The target was a DNA-binding protein from Hyphomicrobiales, possibly a single domain of it. Its binding site combined short helical stretches and the loop between them with a largely extended segment nearer the C-terminus. The binder was a 125-residue nanobody, numbered here sequentially rather than by an antibody scheme. All structures and binding effects were computed, not measured.

Target sequence: MSETQKLLREIEEFVRVSPMSETTFGRKAVNDGKLVPRLRAGGSVTLEKAADIRRFIAANAATVAGHSPAVSANRDAEITGGAA

Starting nanobody: QVQLQESGGGLVQAGGSLRLSCAASGGTSSIKAVGWFRQAPGKEREFVAASRWDKGYTYYADSVRGRFTISRDNAKNTVYLEMNSLKPEDTAVYYCAADTDGEGDVTDQEDYKFWGQGTQVTVSS

Structure prediction before any mutation:
């Protein structure tokens, strides 16, 4: 796996459970809202931006670690996404 | 235009419980996330809880985790904030907010365009 593919995988795992979208991730981490689509299309980042991205993920890990799957409020029949 | 109306605020004793409602109308099929924020007197408005419907996850501020639960009733287009084990420091005006584009960070109040008017919660010691 290339260094870019490793970084993209790290980003995708973080964003999957994150309160932010891929667009917001790119904007907040490196001021580039198109970061993730560009990496998927085979683009790259400098070593400095890769470090900034990893630092951003580490700084925001506590927020995502505390999340829970959404549930519906239902007193008689609960549709929790519970089959999932 | 999405319109939001909070209700269910009031005065409650410390240790008590309260459930806030955020009723949504106008373009509700476009809502991707709902968040609850609060502002105590003399303080900045802060994140409380959010539900990101497009991912199926909820998020809580550390100060309320384990005590507050965000939930949703799709049939009523209403989001709830169930607040248990209330403390005097939970006293604030509570606001709900809605996001319709899915591009933001649901814990960041600046990423919400539609806001309710707020409902007062007062927790007496």
């Amino acid at each position: 796996m290339s260094e870019t593919q490793k970084l993209l995988r790290e980003i995708e795992e973080f964003v999957r459970v994150s309160p932010m979208s891929e667009t917001t991730f790119g904007r907040k981490a490196v001021n580039d809202g198109k970061l993730v689509p560009r990496l998927r299309a085979g683009g790259s980042v400098t070593l400095e931006k890769a470090a900034d991205i990893r630092r951003f993920i580490a700084a925001n890990a506590a927020t995502v670690a505390g999340h829970s799957p959404a549930v519906s409020a239902n007193r008689d029949a609960e549709i929790t996404g519970g089959a999932a | 235009q999405v319109q939001l109306q909070e209700s269910g605020g009031g005065l409650v004793q410390a240790g008590g419980s309260l459930r806030l409602s955020c009723a949504a109308s106008g373009g509700t099929s476009s809502i991707k996330a709902v968040g609850w924020f609060r502002q105590a007197p003399g303080k900045e408005r802060e994140f409380v809880a959010a539900s990101r419907w497009d991912k199926g996850y909820t998020y809580y501020a550390d100060s309320v985790r384990g005590r507050f639960t965000i939930s949703r009733d799709n049939a009523k287009n209403t989001v709830y904030l169930e607040m248990n084990s209330l403390k005097p420091e939970d006293t604030a005006v509570y606001y709900c907010a809605a996001d319709t584009d899915g591009e933001g960070d649901v814990t960041d109040q600046e990423d919400y365009k539609f806001w309710g008017q707020g409902t007062q919660v007062t927790v007496s010691s």

In the starting model, the binder's CDR2 lay against target residues Val15 to Met20 and His67 to Ala70, with framework residues assisting along the latter segment. CDR3 met the target from Pro19 to Lys28. Each candidate was built from the best design so far and compared with it.

With G56P/Y59R/D108R, engagement with the target was predicted to be severely impaired, and no reliable pose emerged. In CDR2, Gly56 had made a backbone hydrogen bond with target Ala70, while Tyr59 had bonded to the backbone of target Val17 and Ser18 and rested against these residues, Pro19 and His67. In CDR3, Asp108 had formed a salt bridge with target Lys28. Proline restricts the backbone, and arginine at 108 would face a like charge, but no edit could be blamed individually.

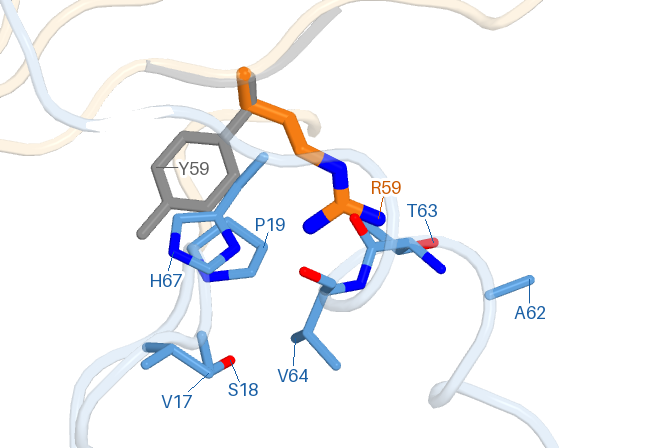
Y59R laid onto the earlier pose near target Val17, Ser18, Pro19 and His67, with the old side chain gray, the new one orange and target residues blue. Only one of the repeated predictions is pictured each time, with dashes for its possible hydrogen bonds; the text goes by what most predictions agree on, which may be fewer bonds.

Y59D/D111G left the predicted hold on the target far looser, again without a dependable pose. Asp111 in CDR3 had only grazed target Thr24 and Arg27, so the likelier cause was exchanging the well-packed Tyr59 ring for a short, charged group.

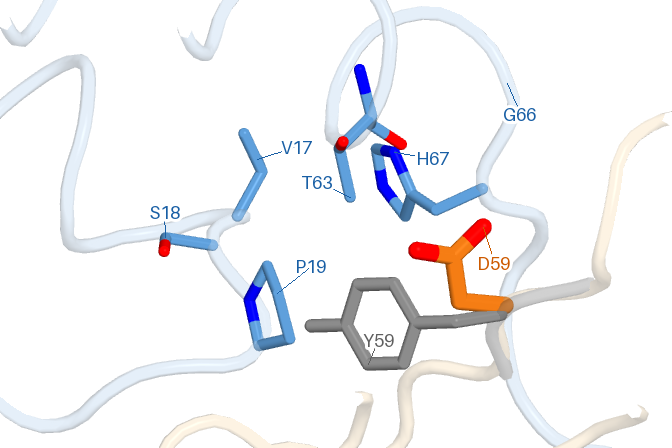
Y59D laid onto the earlier pose near target Val17, Ser18, Pro19 and His67.

Predicted affinity after K55L stood far below that of the best design so far, and the binder could not be placed with confidence. Lys55 in CDR2 had donated hydrogen bonds to the backbone of target Val15, Ser18 and Met20. An ammonium group suits the carbonyls exposed where a helix ends, and leucine has no such donor.

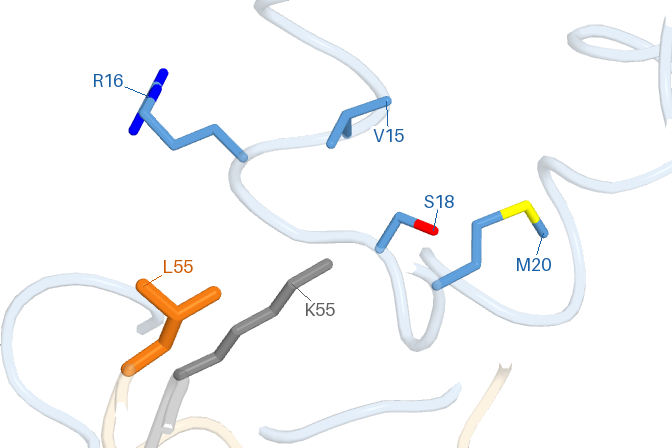
K55L beside target Val15, Arg16, Ser18 and Met20.

Modeling suggested that, upon G104S/D105E, the binder lost much of its affinity and had no settled pose. In CDR3, Gly104 had bonded backbone to backbone with target Ser21, and Asp105 had lain against target Pro19 and Met20 while pairing with Lys28. The charge was conserved, so added bulk at either position may have crowded a close-fitting loop.

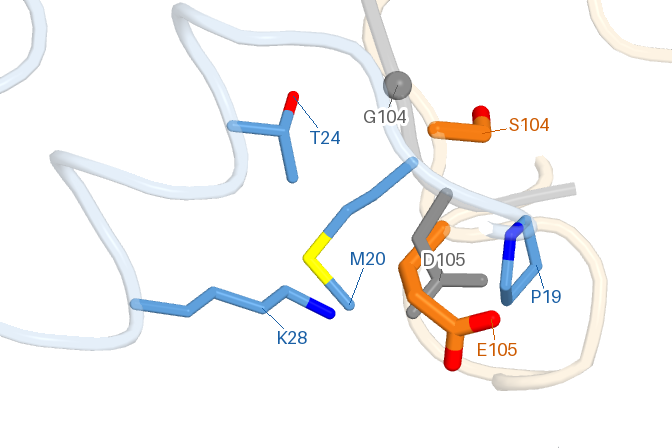
G104S/D105E near target Pro19, Met20, Thr24 and Lys28.

On taking on T58S/T107I, the binder was expected to engage the target better, and both edits were carried forward. Ser58 in CDR2 kept the main-chain hydrogen bond with target Ser68, but lost threonine's additional bond to that residue and its packing against Ala70. Ile107 in CDR3 rested on target Pro19 as threonine had, and binder Asp111 gained a salt bridge with target Arg27. Isoleucine may suit the nonpolar proline ring, although the contacts did not clearly explain the gain.

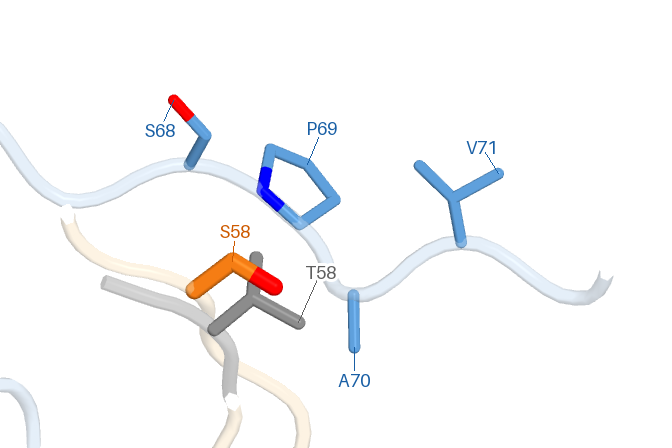
T58S beside target Ser68, Pro69, Ala70 and Val71.

S58G/Y59F loosened the modeled hold greatly and shifted the pose. Gly58 lost the bond to target Ser68 and merely brushed Ser72 to Asn74. Phe59 still lay against target Val17, Ser18 and Pro19, but touched Val71 instead of His67 and, lacking a hydroxyl, made none of tyrosine's hydrogen bonds. Binder Gly56 and Tyr57 also parted from target Ala70 and His67, respectively. A missing donor or a more flexible backbone could each have let CDR2 slip.

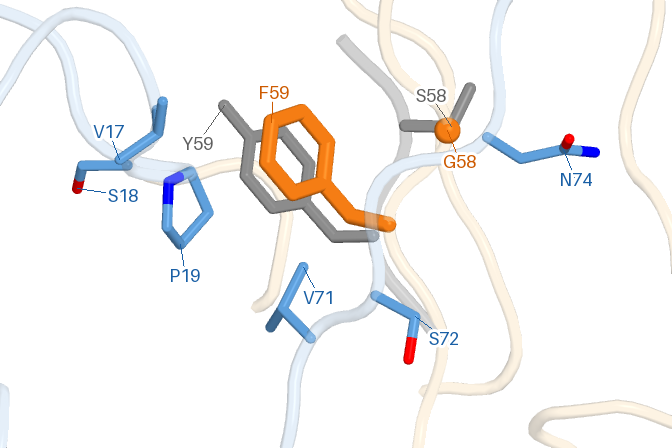
S58G/Y59F, with the old binder laid onto the new pose, near target Val17, Ser18, Pro19 and Val71.

After K55P, computed affinity fell far below that of the best design so far, with no trustworthy pose. Like leucine, proline could not replace the lysine's bonds to target Val15, Ser18 and Met20, which pointed to the ammonium group as an anchor.

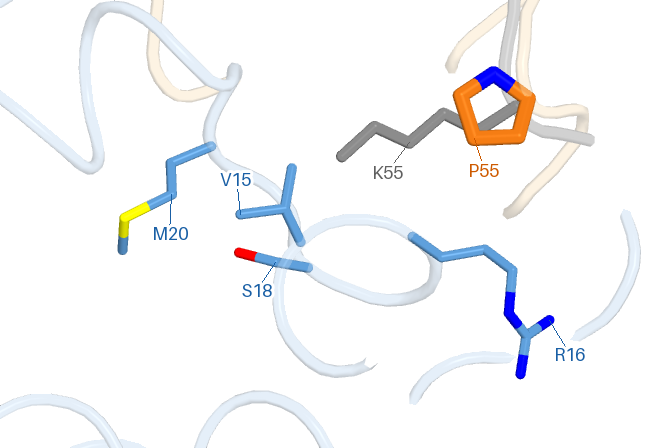
K55P beside target Val15, Arg16, Ser18 and Met20.

Modeling suggested that the binder roughly retained its affinity upon S51D/G102N, and the edits were not kept. Before and after, CDR2 position 51 only skimmed target Ala70, and CDR3 position 102 only skimmed target Ser21, which probably explained the tolerance. Binder Ser58 gained a further bond to the backbone of target Ser68, while the salt bridge from binder Asp111 to target Arg27 disappeared.

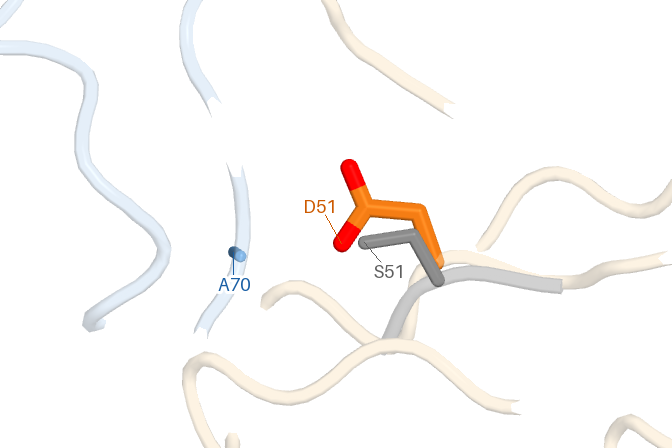
S51D beside target Ala70.

With R52K/G56L, predicted engagement was badly impaired and the pose became uncertain. Arg52 in CDR2 had packed against target Pro19 and bonded to its backbone. Lysine keeps the charge but lacks the flat guanidinium group, while leucine adds bulk where Gly56 had approached target Ala70. Either change might have been responsible.

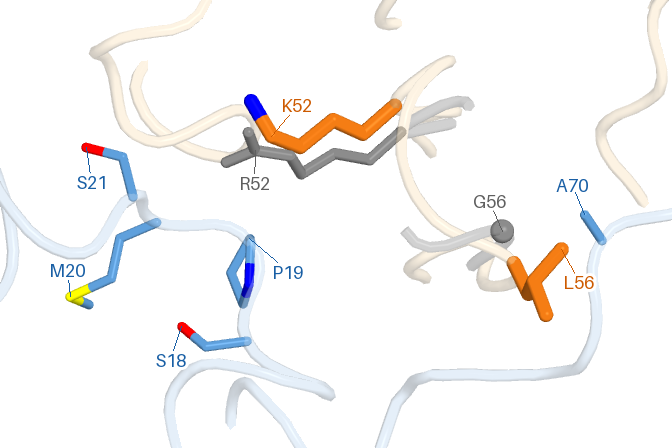
R52K/G56L near target Ser18, Pro19, Met20, Ser21 and Ala70.

Y57T/Y59N/G104T left the computed hold far weaker, with no credible placement of the binder. Tyr57 in CDR2 had covered target Val17 and His67 and, in the current model, hydrogen-bonded to Arg16. The candidate stripped both aromatic rings from this patch and put a branched side chain where Gly104 had met target Ser21, so several causes were plausible.

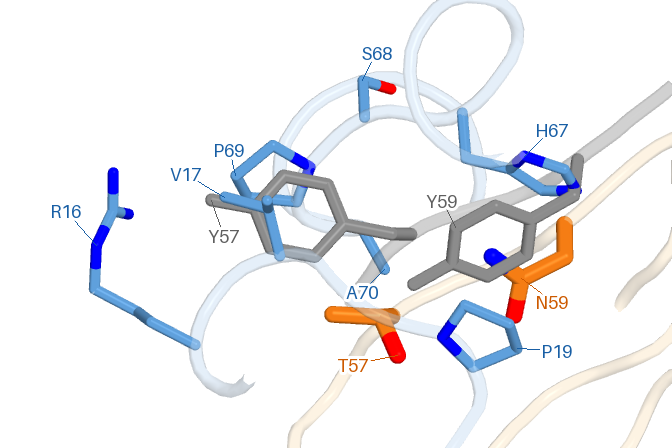
Y57T/Y59N near target Arg16, Val17, Pro19 and His67.

Affinity after R52E/Y57F was predicted to lie far below that of the best design so far, and no pose was well supported. Glutamate cannot donate arginine's hydrogen bond to the backbone of target Pro19, whereas phenylalanine keeps the ring at 57 and loses only the hydroxyl. R52E was the more drastic change, though its effect was not isolated.

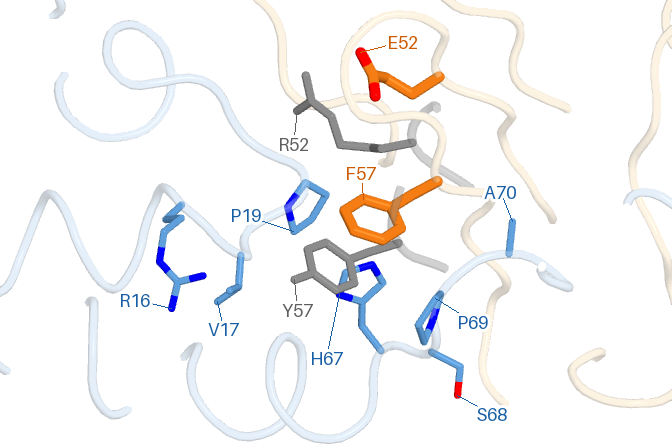
R52E/Y57F near target Arg16, Val17, Pro19 and His67.

Upon R52Y/S58T/G104Q, the binder lost much of its modeled affinity, along with any clear pose. Threonine at 58 had already bonded to target Ser68 in the starting design. Suspicion therefore fell on removing Arg52 from target Pro19, or on enlarging Gly104 beside target Ser21.

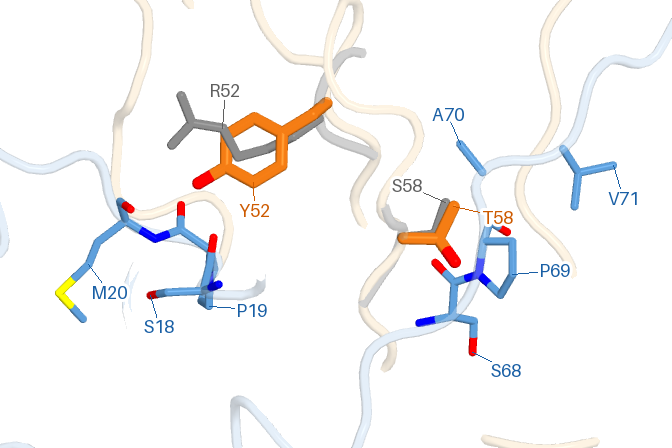
R52Y/S58T laid onto the earlier pose near target Pro19, Met20, Ser68 and Ala70.

With Y59K, engagement was expected to be heavily impaired, and the binder again lacked a convincing pose. Lysine can donate hydrogen bonds, but it offers no broad face to target Val17, Pro19 and His67. A donor alone thus appeared insufficient here.

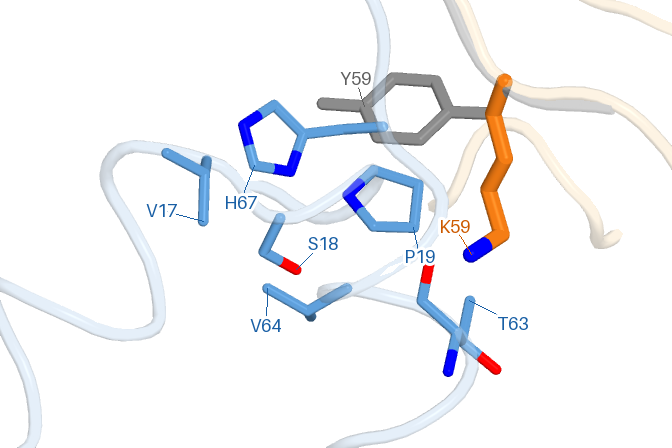
Y59K laid onto the earlier pose near target Val17, Ser18, Pro19 and His67.

Y59W left the predicted hold tighter and became part of the best design so far. Trp59 kept the hydrogen bond to the backbone of target Val17 and lost the one to Ser18. It preserved tyrosine's packing and extended it to target Thr63. Among the residues tried here, only tyrosine and tryptophan combined an aromatic ring with a donor, and the larger indole probably filled the site better.

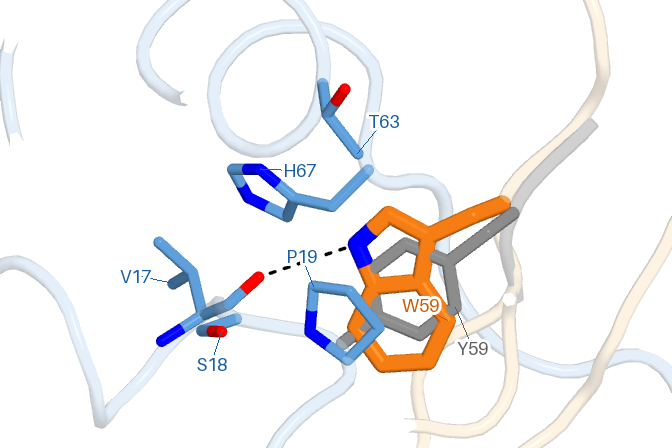
Y59W beside target Val17, Ser18, Pro19, Thr63 and His67.

Computed affinity after D105N stood below that of the best design so far, so aspartate was retained. Asn105 still rested on target Met20 but lost the salt bridge with Lys28. Binder Asp111 also lost its pairing with target Arg27, while binder Ile107 gained contact with target Thr63. Because asparagine nearly matches aspartate in shape, the missing charge was the likely cause.

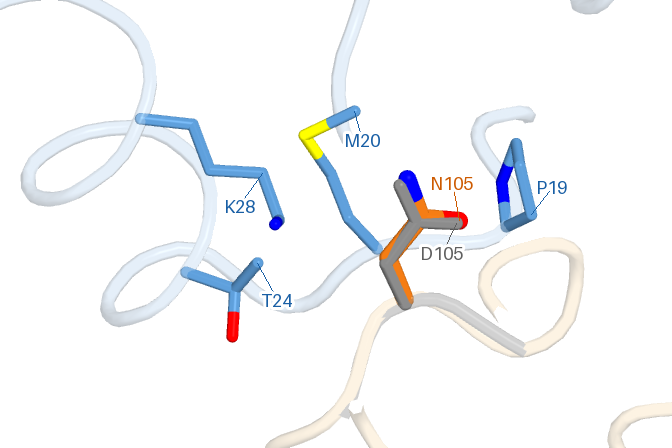
D105N beside target Pro19, Met20, Thr24 and Lys28.

Modeling suggested that, upon S29F/Y57W/V106A, the binder gained affinity, and all three edits were kept. Trp57 retained tyrosine's packing against target Val17 and His67, spread onto Ser68 and Pro69, and bonded to the backbone of Arg16. Binder Trp53 also came to rest on target Ala70. Ala106 in CDR3 preserved valine's backbone bond and packing with target Pro19, while CDR1 position 29 made no lasting contact before or after. The broader ring at 57 was the most plausible contributor, but it was not tested alone.

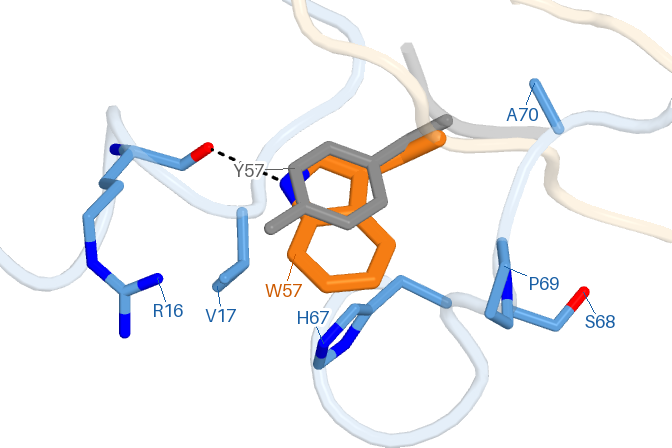
Y57W beside target Arg16, Val17, His67, Ser68 and Pro69.

The best design overall carried S29F/Y57W/T58S/Y59W/V106A/T107I. It was predicted to bind far better than the starting nanobody, through a confidently modeled interface.

Final sequence: QVQLQESGGGLVQAGGSLRLSCAASGGTFSIKAVGWFRQAPGKEREFVAASRWDKGWSWYADSVRGRFTISRDNAKNTVYLEMNSLKPEDTAVYYCAADTDGEGDAIDQEDYKFWGQGTQVTVSS

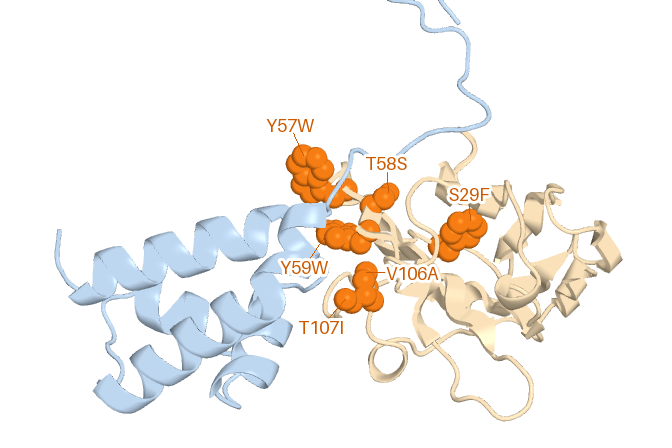
The final complex, with the target pale blue, the binder pale orange and side chains that differ from the start as orange spheres.

The predictions favored a binder that satisfied the target's exposed backbone and covered the surface around it. In CDR2, this meant lysine at 55 for the backbone of target Val15, Ser18 and Met20, and a large aromatic donor at 59, preferably tryptophan, against target Val17 to Pro19, Thr63 and His67. Tryptophan at 57 appeared to extend that cover. In CDR3, the predictions favored aspartate at 105 opposite target Lys28. The final model also paired binder Asp108 and Asp111 with target Lys28 and Arg27, and set the nonpolar Ala106 and Ile107 against target Pro19.

Binder Arg52, Gly56 and Gly104 seemed best left alone, although they were only ever changed alongside other residues. The changes to avoid, on these predictions, were removing the donor at 55, placing a non-aromatic residue at 59, neutralizing 105 and, less certainly, crowding the glycines where the two backbones met.